The target is dynein light chain from Teleostei: MAETAESKKEEADYKRLHSFPLIRHTDMPEEMRVETMELCVTACEKFATNNESAAKMIKESMDKKFGSSWHVVIGEGFGFEVTHEVKNLLYMFFGGSLAVCVWKCS

The starting binder is a nanobody (VHH), numbered sequentially along its chain: EVQLVESGGGLVQPGRSLTLSCAASGSDLRASIYGWYRQAPGKQRELVAAILLMRIQYADSVKGRFTISRDNAKNSIYLQMNSLRPEDTALYYCARGDYFAGPKFYWGQGTQVTVSS

Folding the sequences together gives this model.
């Protein structure tokens, strides 16, 4: 099938939205999803040049608010597969290519 | 069910202002990206402004002239358009984006803005 002008337009619109935090996949309830997304964005902006510090902040805040044990990976170009407690996974993009994966597993 | 209803369009002279409103219904507004898009005759639809929580983005062509805002209590999104130009003439759409396993957008029917002498 030939590519269309609409397909190219959607890609351009999509690039502009990538400057926003975009949840790619989550099974969290809506309120938890909002809180977790805000925390991830706050941490990544605060520690824009240090993903380890951002991940530490996210993990510590999530452990405190939702109980241990949370795990966090931040980076570009990674795949993942994890076992997680139901309703306790969030995977989002920030800044176009930066991925944040947050999950709970005791 | 998500419904988006735009209002506030009209015919105005260059240099004047308009406020567009978008009434949203459905699920919680806080977690969704809301935006204004426009499509002029013979042109592709383009993003004008978007808002998520406290984050706002504008197209370069409208920065400094347009302001997007959101009132969660009224479930409404606004676009204040100042210093309007003839090239702002377009059909303006309110859109809501949810992003699970790919972008999913809901669109209103649009409100016409015409800037002409």
């Amino acid at each position: 099938m030939a590519e269309t002008a609409e397909s190219k337009k959607e890609e351009a619109d999509y690039k502009r939205l990538h400057s926003f935090p975009l949840i790619r996949h989550t099974d969290m309830p809506e309120e938890m999803r909002v809180e977790t997304m805000e925390l991830c964005v706050t941490a990544c902006e605060k520690f824009a040049t240090n993903n380890e510090s951002a991940a530490k902040m996210i993990k510590e805040s999530m452990d405190k608010k939702f109980g241990s044990s949370w795990h966090v990976v931040i980076g570009e170009g990674f795949g993942f597969e994890v076992t997680h407690e139901v309703k306790n996974l969030l995977y989002m993009f920030f800044g176009g290519s930066l991925a944040v994966c947050v999950w709970k597993c005791s | 069910e998500v419904q988006l209803v735009e209002s506030g369009g009209g015919l105005v002279q260059p240099g004047r202002s308009l406020t567009l409103s978008c009434a949203a219904s459905g699920s919680d507004l806080r977690a969704s990206i809301y935006g204004w898009y426009r499509q002029a005759p013979g042109k592709q639809r383009e993003l004008v402004a978007a808002i998520l929580l406290m984050r706002i983005q504008y197209a370069d062509s409208v920065k400094g002239r347009f302001t997007i805002s959101r009132d969660n209590a009224k479930n409404s999104i606004y676009l204040q358009m100042n210093s309007l130009r003839p090239e702002d003439t377009a059909l303006y759409y309110c859109a809501r984006g949810d992003y699970f396993a790919g972008p999913k957008f809901y669109w209103g029917q649009g409100t016409q803005v015409t800037v002409s002498s």

All structures and binding outcomes here are computed, and none has been tested by experiment.

Introduce L52→I and Y99→R into the starting design and what you get is a decline in predicted binding. In the binder's CDR2, L52 rests against target F20, P21 and M37, while Y99 in CDR3 hydrogen-bonds to target Y14 and lies against L22 and R24. The variant has no reliable pose, so its contacts cannot explain the decline. The starting design remains the template, the best so far and the base for further mutations.

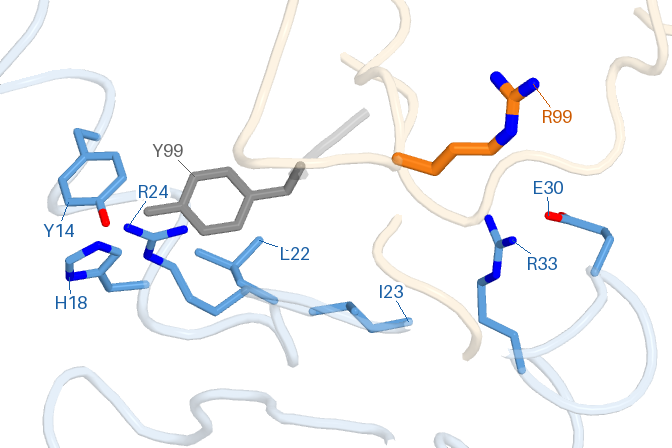
Y99→R, laid onto the earlier design's pose, with the old side chain gray, the new one orange and target residues including Y14, L22 and R24 blue. Here and below, any dashes link polar atoms that lie close in one sampled model; the text counts only contacts that most of the models share.

Checked in silico, Y99→E with F105→R looks like a wash. The mutations remove the tyrosine that meets target Y14, L22 and R24 and the phenylalanine that meets target L17. This variant cannot be placed with confidence either, so the tie is weak evidence that charges suit these positions. Neither mutation is kept.

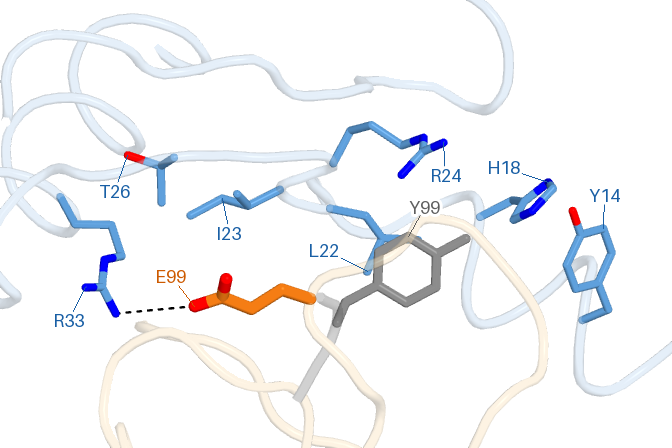
Y99→E, with target Y14, L22 and R24.

Put simply, S32→Y with L52→Y is predicted to make this binder stick far more tightly. In CDR1, S32 has no stable partner, whereas Y32 leans on target E30 and hydrogen-bonds to it. Binder D28 and A31 also engage E30, although framework R45 loses its salt bridge to target D13. Y52 covers the same target residues as the leucine: F20, P21 and M37. The added CDR1 contacts may explain the gain, but neither mutation is tested alone. This variant becomes the template.

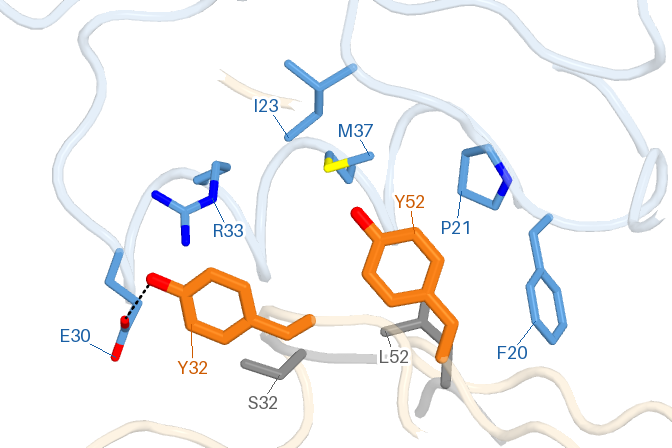
L52→Y and S32→Y, with target F20, P21, E30 and M37.

Introduce A31→V and Y52→W and the result is a steep decline in predicted binding. In the template, A31 touches target E30 and Y52 covers target F20, P21 and M37. Both replacements are bulkier, so crowding is possible, but there is no dependable pose to confirm it. The template stays.

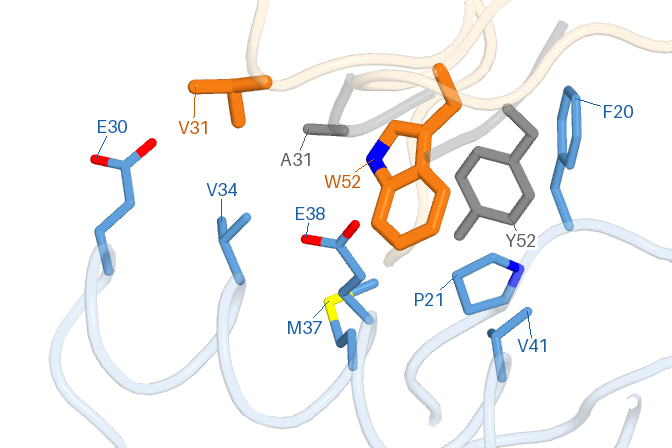
Y52→W and A31→V, with target F20, P21, E30 and M37.

Checked in silico, Y52→R, Q57→G and Y99→F together look like a downgrade. R52 forms a salt bridge with target E38 and a hydrogen bond to the S19 backbone, but leaves F20 and M37. Glycine gives up most of Q57's contact with target L17 and F20. The pose shifts, and F99 moves from target Y14 and L22 to F20, I23 and M37. The new polar contacts apparently do not repay what is lost, and the variant is dropped.

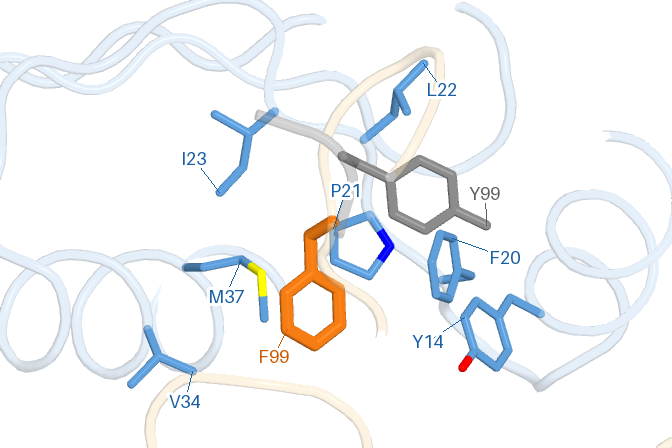
Y99→F, with target Y14, F20, I23 and M37.

Put simply, Y52→T, Q57→N and P103→I give a weaker predicted grip. T52 retains only target F20, and N57 only target L17, while I103 adds target Y14 to the proline's contact with E11. As the pose shifts, binder A50 leaves target F20 and binder L53 leaves P21 and V34. Thinner CDR2 coverage of this hydrophobic patch is a plausible cause. None of the mutations is kept.

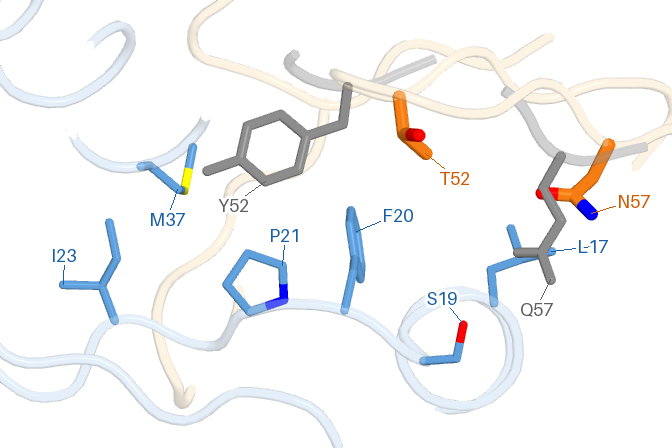
Q57→N and Y52→T, with target L17, F20, P21 and M37.

Introduce G97→I alone and what you get is an improvement in predicted binding. The glycine in CDR3 only grazes target Y14, and the isoleucine only grazes target L17. Binder R55 also loses a hydrogen bond to the target's S19 backbone, so the contacts do not explain the gain. A branched side chain may steady the loop where glycine leaves it flexible. I97 joins the template.

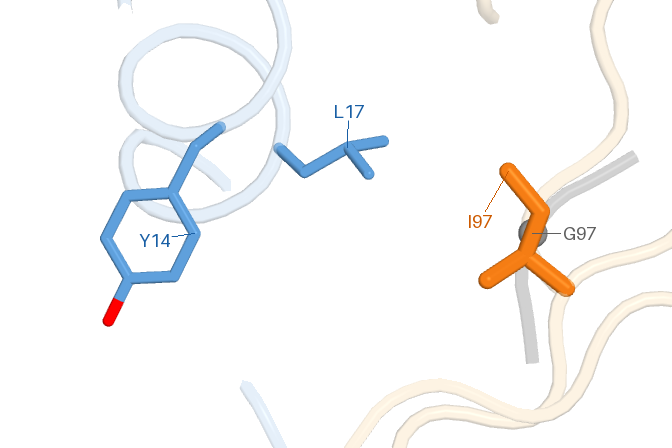
G97→I, with target Y14 and L17.

In silico, Y52→L with Q57→N comes out about even. Leucine keeps target F20 and P21 but lets go of M37. N57 stays against target F20 and hydrogen-bonds to R16, where the glutamine bonds to S19. Binder Y32, L47 and R55 gain hydrogen bonds too. The tie suggests that position 52 can do without an aromatic ring, though the mutations could offset each other. The template keeps Y52 and Q57.

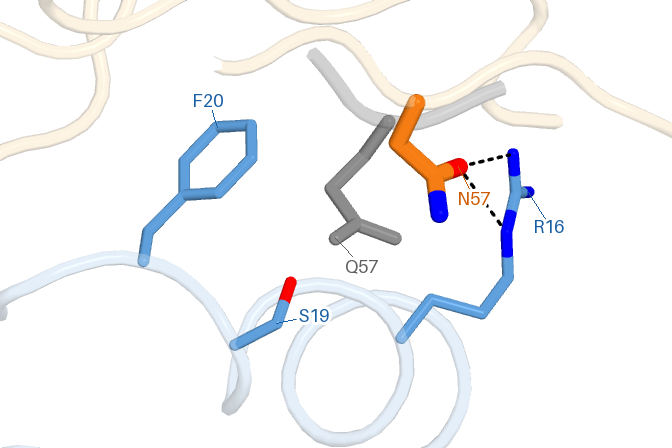
Q57→N, with target R16, S19 and F20.

Put simply, M54→K, F100→G and A101→D make the modelled binder stick more tightly. K54 lies against target E38 as the methionine does, with a complementary charge but no salt bridge. G100 surrenders most of the phenylalanine's contact with target I23. D101 forms a salt bridge with target R24, which the alanine only brushes. That pairing is the most visible candidate for the gain, although it is not isolated. All three mutations are carried forward.

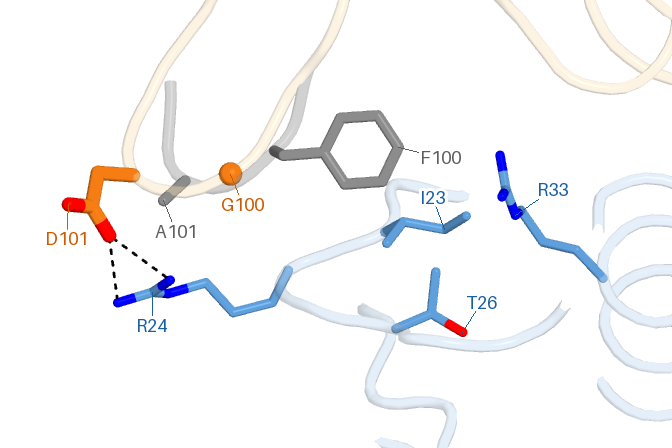
F100→G and A101→D, with target I23, R24 and T26.

Introduce I33→F and Y52→V and predicted binding improves. Binder I33 reaches only target F20, whereas F33 spans L17, F20 and L22. The smaller V52 holds target F20 and P21 and releases M37. CDR1 also rearranges, losing hydrogen bonds to target E30 while binder R30 gains a salt bridge with target E31. A larger ring at 33 and a compact residue at 52 may together fit the nonpolar surface better. This variant becomes the template.

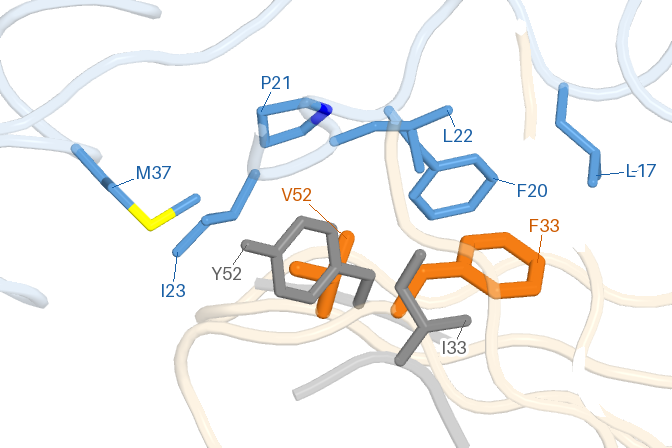
Y52→V and I33→F, with target L17, F20, P21 and L22.

Checked in silico, Y99→N with G100→N looks like a major downgrade. The template's Y99 nestles against target L22, R24 and F93 and makes a backbone-to-backbone hydrogen bond with I23. In a shifted pose, N99 hydrogen-bonds to target Y14 and the I23 backbone, while N100 touches target H25 and bonds to the T26 backbone. These bonds seem a poor exchange for the ring's contacts, and losing glycine's flexibility may add to the cost. The template is unchanged.

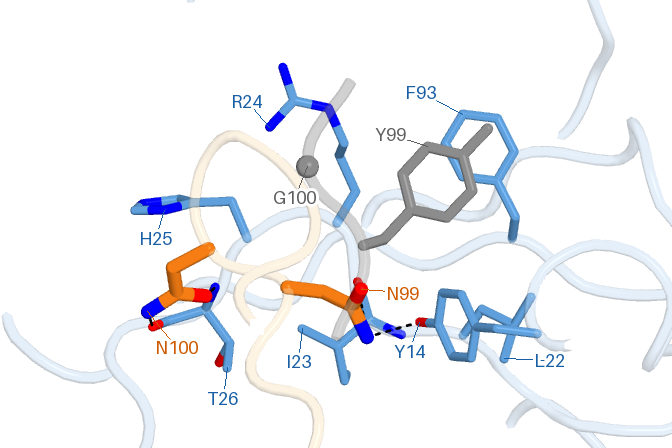
Y99→N and G100→N, with target Y14, I23, H25, T26 and F93.

Put simply, Q57→T, Y99→F and P103→E are predicted to loosen binding greatly. T57 keeps target F20 and touches R16 but loses the hydrogen bond to S19. The pose shifts, and F99 sits against target Y14, L17 and L22, without R24, F93 or the I23 backbone bond. E103 scarcely reaches target Y14, on which the proline rests, and brings a negative charge toward a helix that already carries E10 and D13. Any of these could contribute, and none is kept.

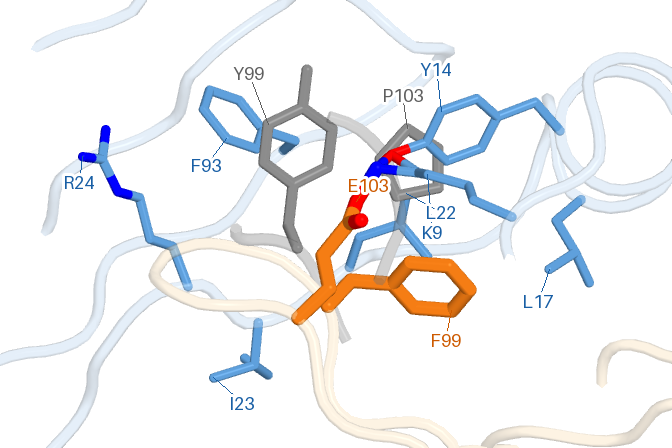
Y99→F and P103→E, with target Y14, L17, L22, R24 and F93.

Introduce A31→V, Y32→L and R55→V and what you get is a large decline in predicted binding. V31 extends the alanine's contact with target R33 to I23, V34 and M37, but L32 loses the tyrosine's hold on target I23 and finds no lasting partner. V55 touches target F20 and P21, yet cannot reproduce the arginine's salt bridge to E45 or its hydrogen bond to the S19 backbone. Extra nonpolar contact apparently fails to cover these losses. The template stands.

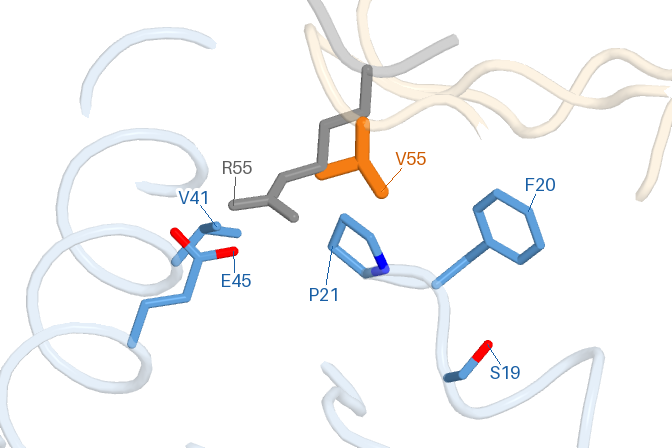
R55→V, with target S19, F20, P21 and E45.

Checked in silico, L53→R with Y99→F looks like a severe downgrade. Binder L53 lies along a target helix at V34, M37 and E38. Arginine gains a salt bridge with E38 but abandons M37. F99 trades target L22, R24 and F93 for Y14 and I23, and its backbone bonds to R33 instead of I23. Although Y99's hydroxyl makes no hydrogen bond to the target in the template, it may help seat the ring. The two effects cannot be separated, and both mutations are dropped.

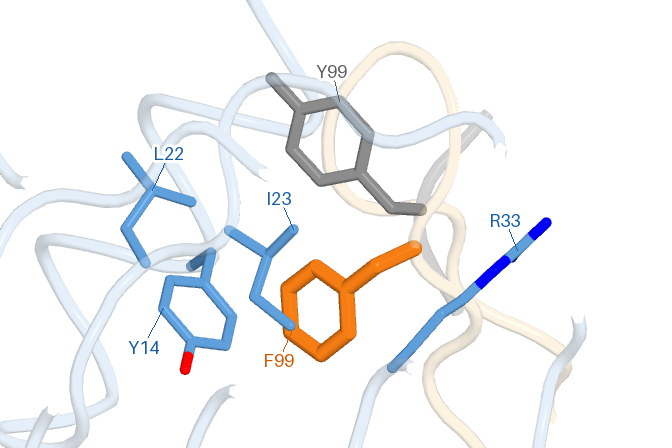
Y99→F, with the old binder laid onto the new pose, beside target Y14, L22, I23 and R33.

Put simply, D28→N with R30→L makes the computed grip much weaker. N28 removes a negative charge close to target E30 and hydrogen-bonds to that residue through its backbone. L30 keeps the arginine's contact with target V34 but forfeits the salt bridge to E31. Binder A31, Y32 and L53 also slip off target R33, I23 and V34, respectively. These losses probably outweigh any relief of repulsion, and the template keeps D28 and R30.

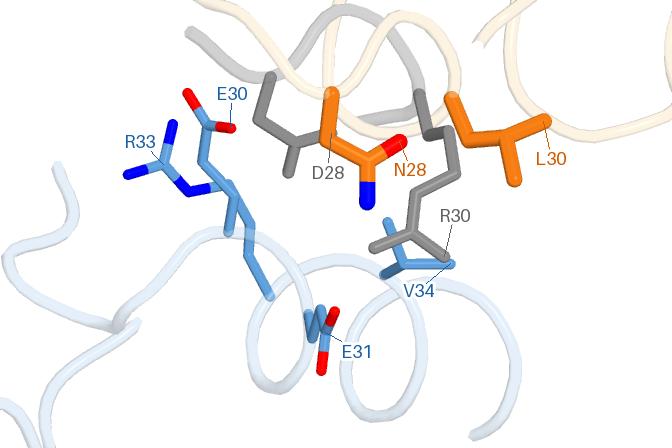
D28→N and R30→L, with target E30, E31, R33 and V34.

Introduce F33→V and Y99→V and predicted binding declines. V33 still meets target F20 and L22 but falls short of L17. V99 retains target L22, R24 and F93 and adds Y14, yet lacks the backbone bond to I23. Binder R55 and Q57 both lose their hydrogen bonds to target S19. The valines reach many of the same neighbors as the rings but presumably fill the space less well. Neither is kept.

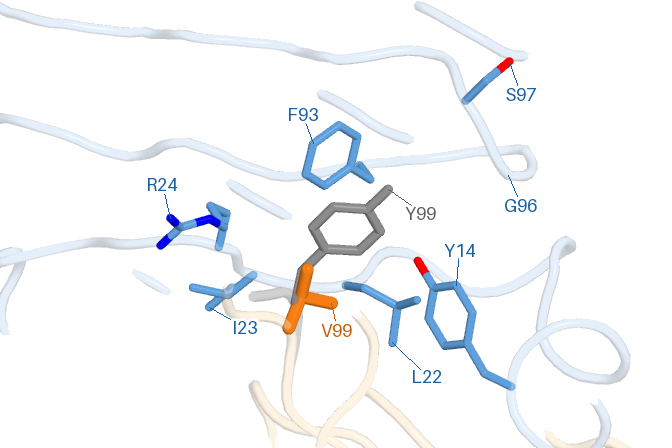
Y99→V, with target Y14, L22, I23, R24 and F93.

In silico, V52→R with P103→E looks like a sharp downgrade. The template's V52 sits on target F20 and P21, and its P103 on target Y14. Placing charges against these largely nonpolar surfaces could be costly, but the variant's pose is too uncertain to show what happens. The template stays.

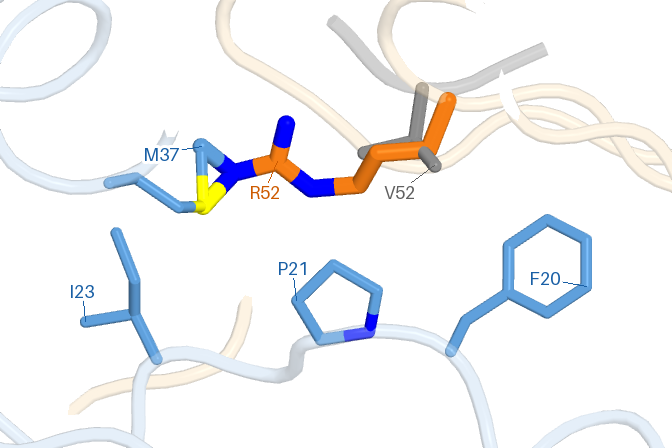
V52→R, with target F20, P21, I23 and M37.

Put simply, P103→H with F105→W is expected to make the binder stick less tightly. H103 contacts target L17 in place of the proline's Y14. W105 loses the phenylalanine's contact with target E10 and only skims L17. The larger rings seem to fit this helix less well, and neither is carried forward.

The best design overall is therefore the standing template, with far better predicted binding than the start and a confidently modelled interface. It differs from the start by S32→Y, I33→F, L52→V, M54→K, G97→I, F100→G and A101→D.

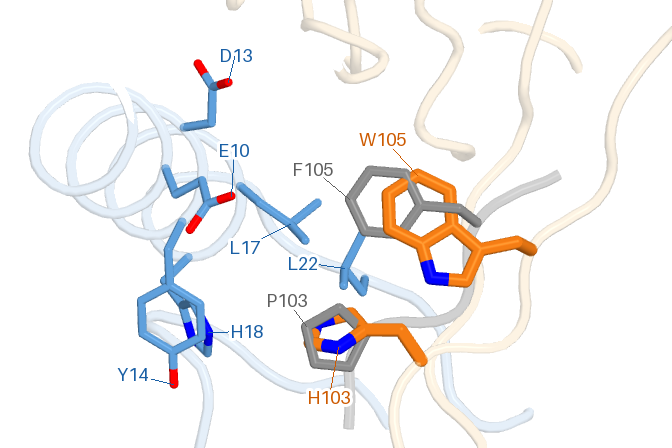
P103→H and F105→W, with target E10, Y14 and L17.

The final sequence is: EVQLVESGGGLVQPGRSLTLSCAASGSDLRAYFYGWYRQAPGKQRELVAAIVLKRIQYADSVKGRFTISRDNAKNSIYLQMNSLRPEDTALYYCARIDYGDGPKFYWGQGTQVTVSS

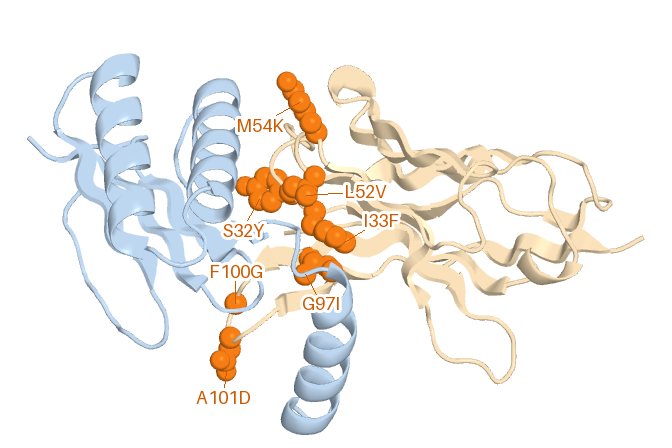
The whole final complex, with the target pale blue, the binder pale orange and side chains that differ from the start as orange spheres.

The predictions favor a binder that covers the target's L17, F20, P21 and L22 with nonpolar side chains: an aromatic ring at binder position 33, a compact hydrophobe at 52 and isoleucine at 97, which touches target L22 in the final model. Tyrosine and leucine also serve at 52 in other backgrounds. Binder L53 extends this coverage to target V34 and M37. In CDR3, the favored arrangement is tyrosine at 99, seated against target L22, R24 and F93 with its backbone bonded to I23, followed by P103 on target Y14 and F105 on target E10.

Around that center, the predictions favor complementary polar residues: arginine at binder position 30 for target E31, arginine at 55 for target E45 and an amide at 57 for target S19 or R16. Tyrosine at 32 and aspartate at 101 each arrive with a gain, though their initial bonds to target E30 and R24 do not persist in the final model.

The predictions disfavor variants that put arginine or tryptophan at 52, put glutamate at 103, remove R30 or R55, or replace a well-seated Y99, even with phenylalanine. New hydrogen bonds and salt bridges often fail to compensate for lost hydrophobic contact. Only G97→I is tested alone, so the other preferences are inferences from mutations made together.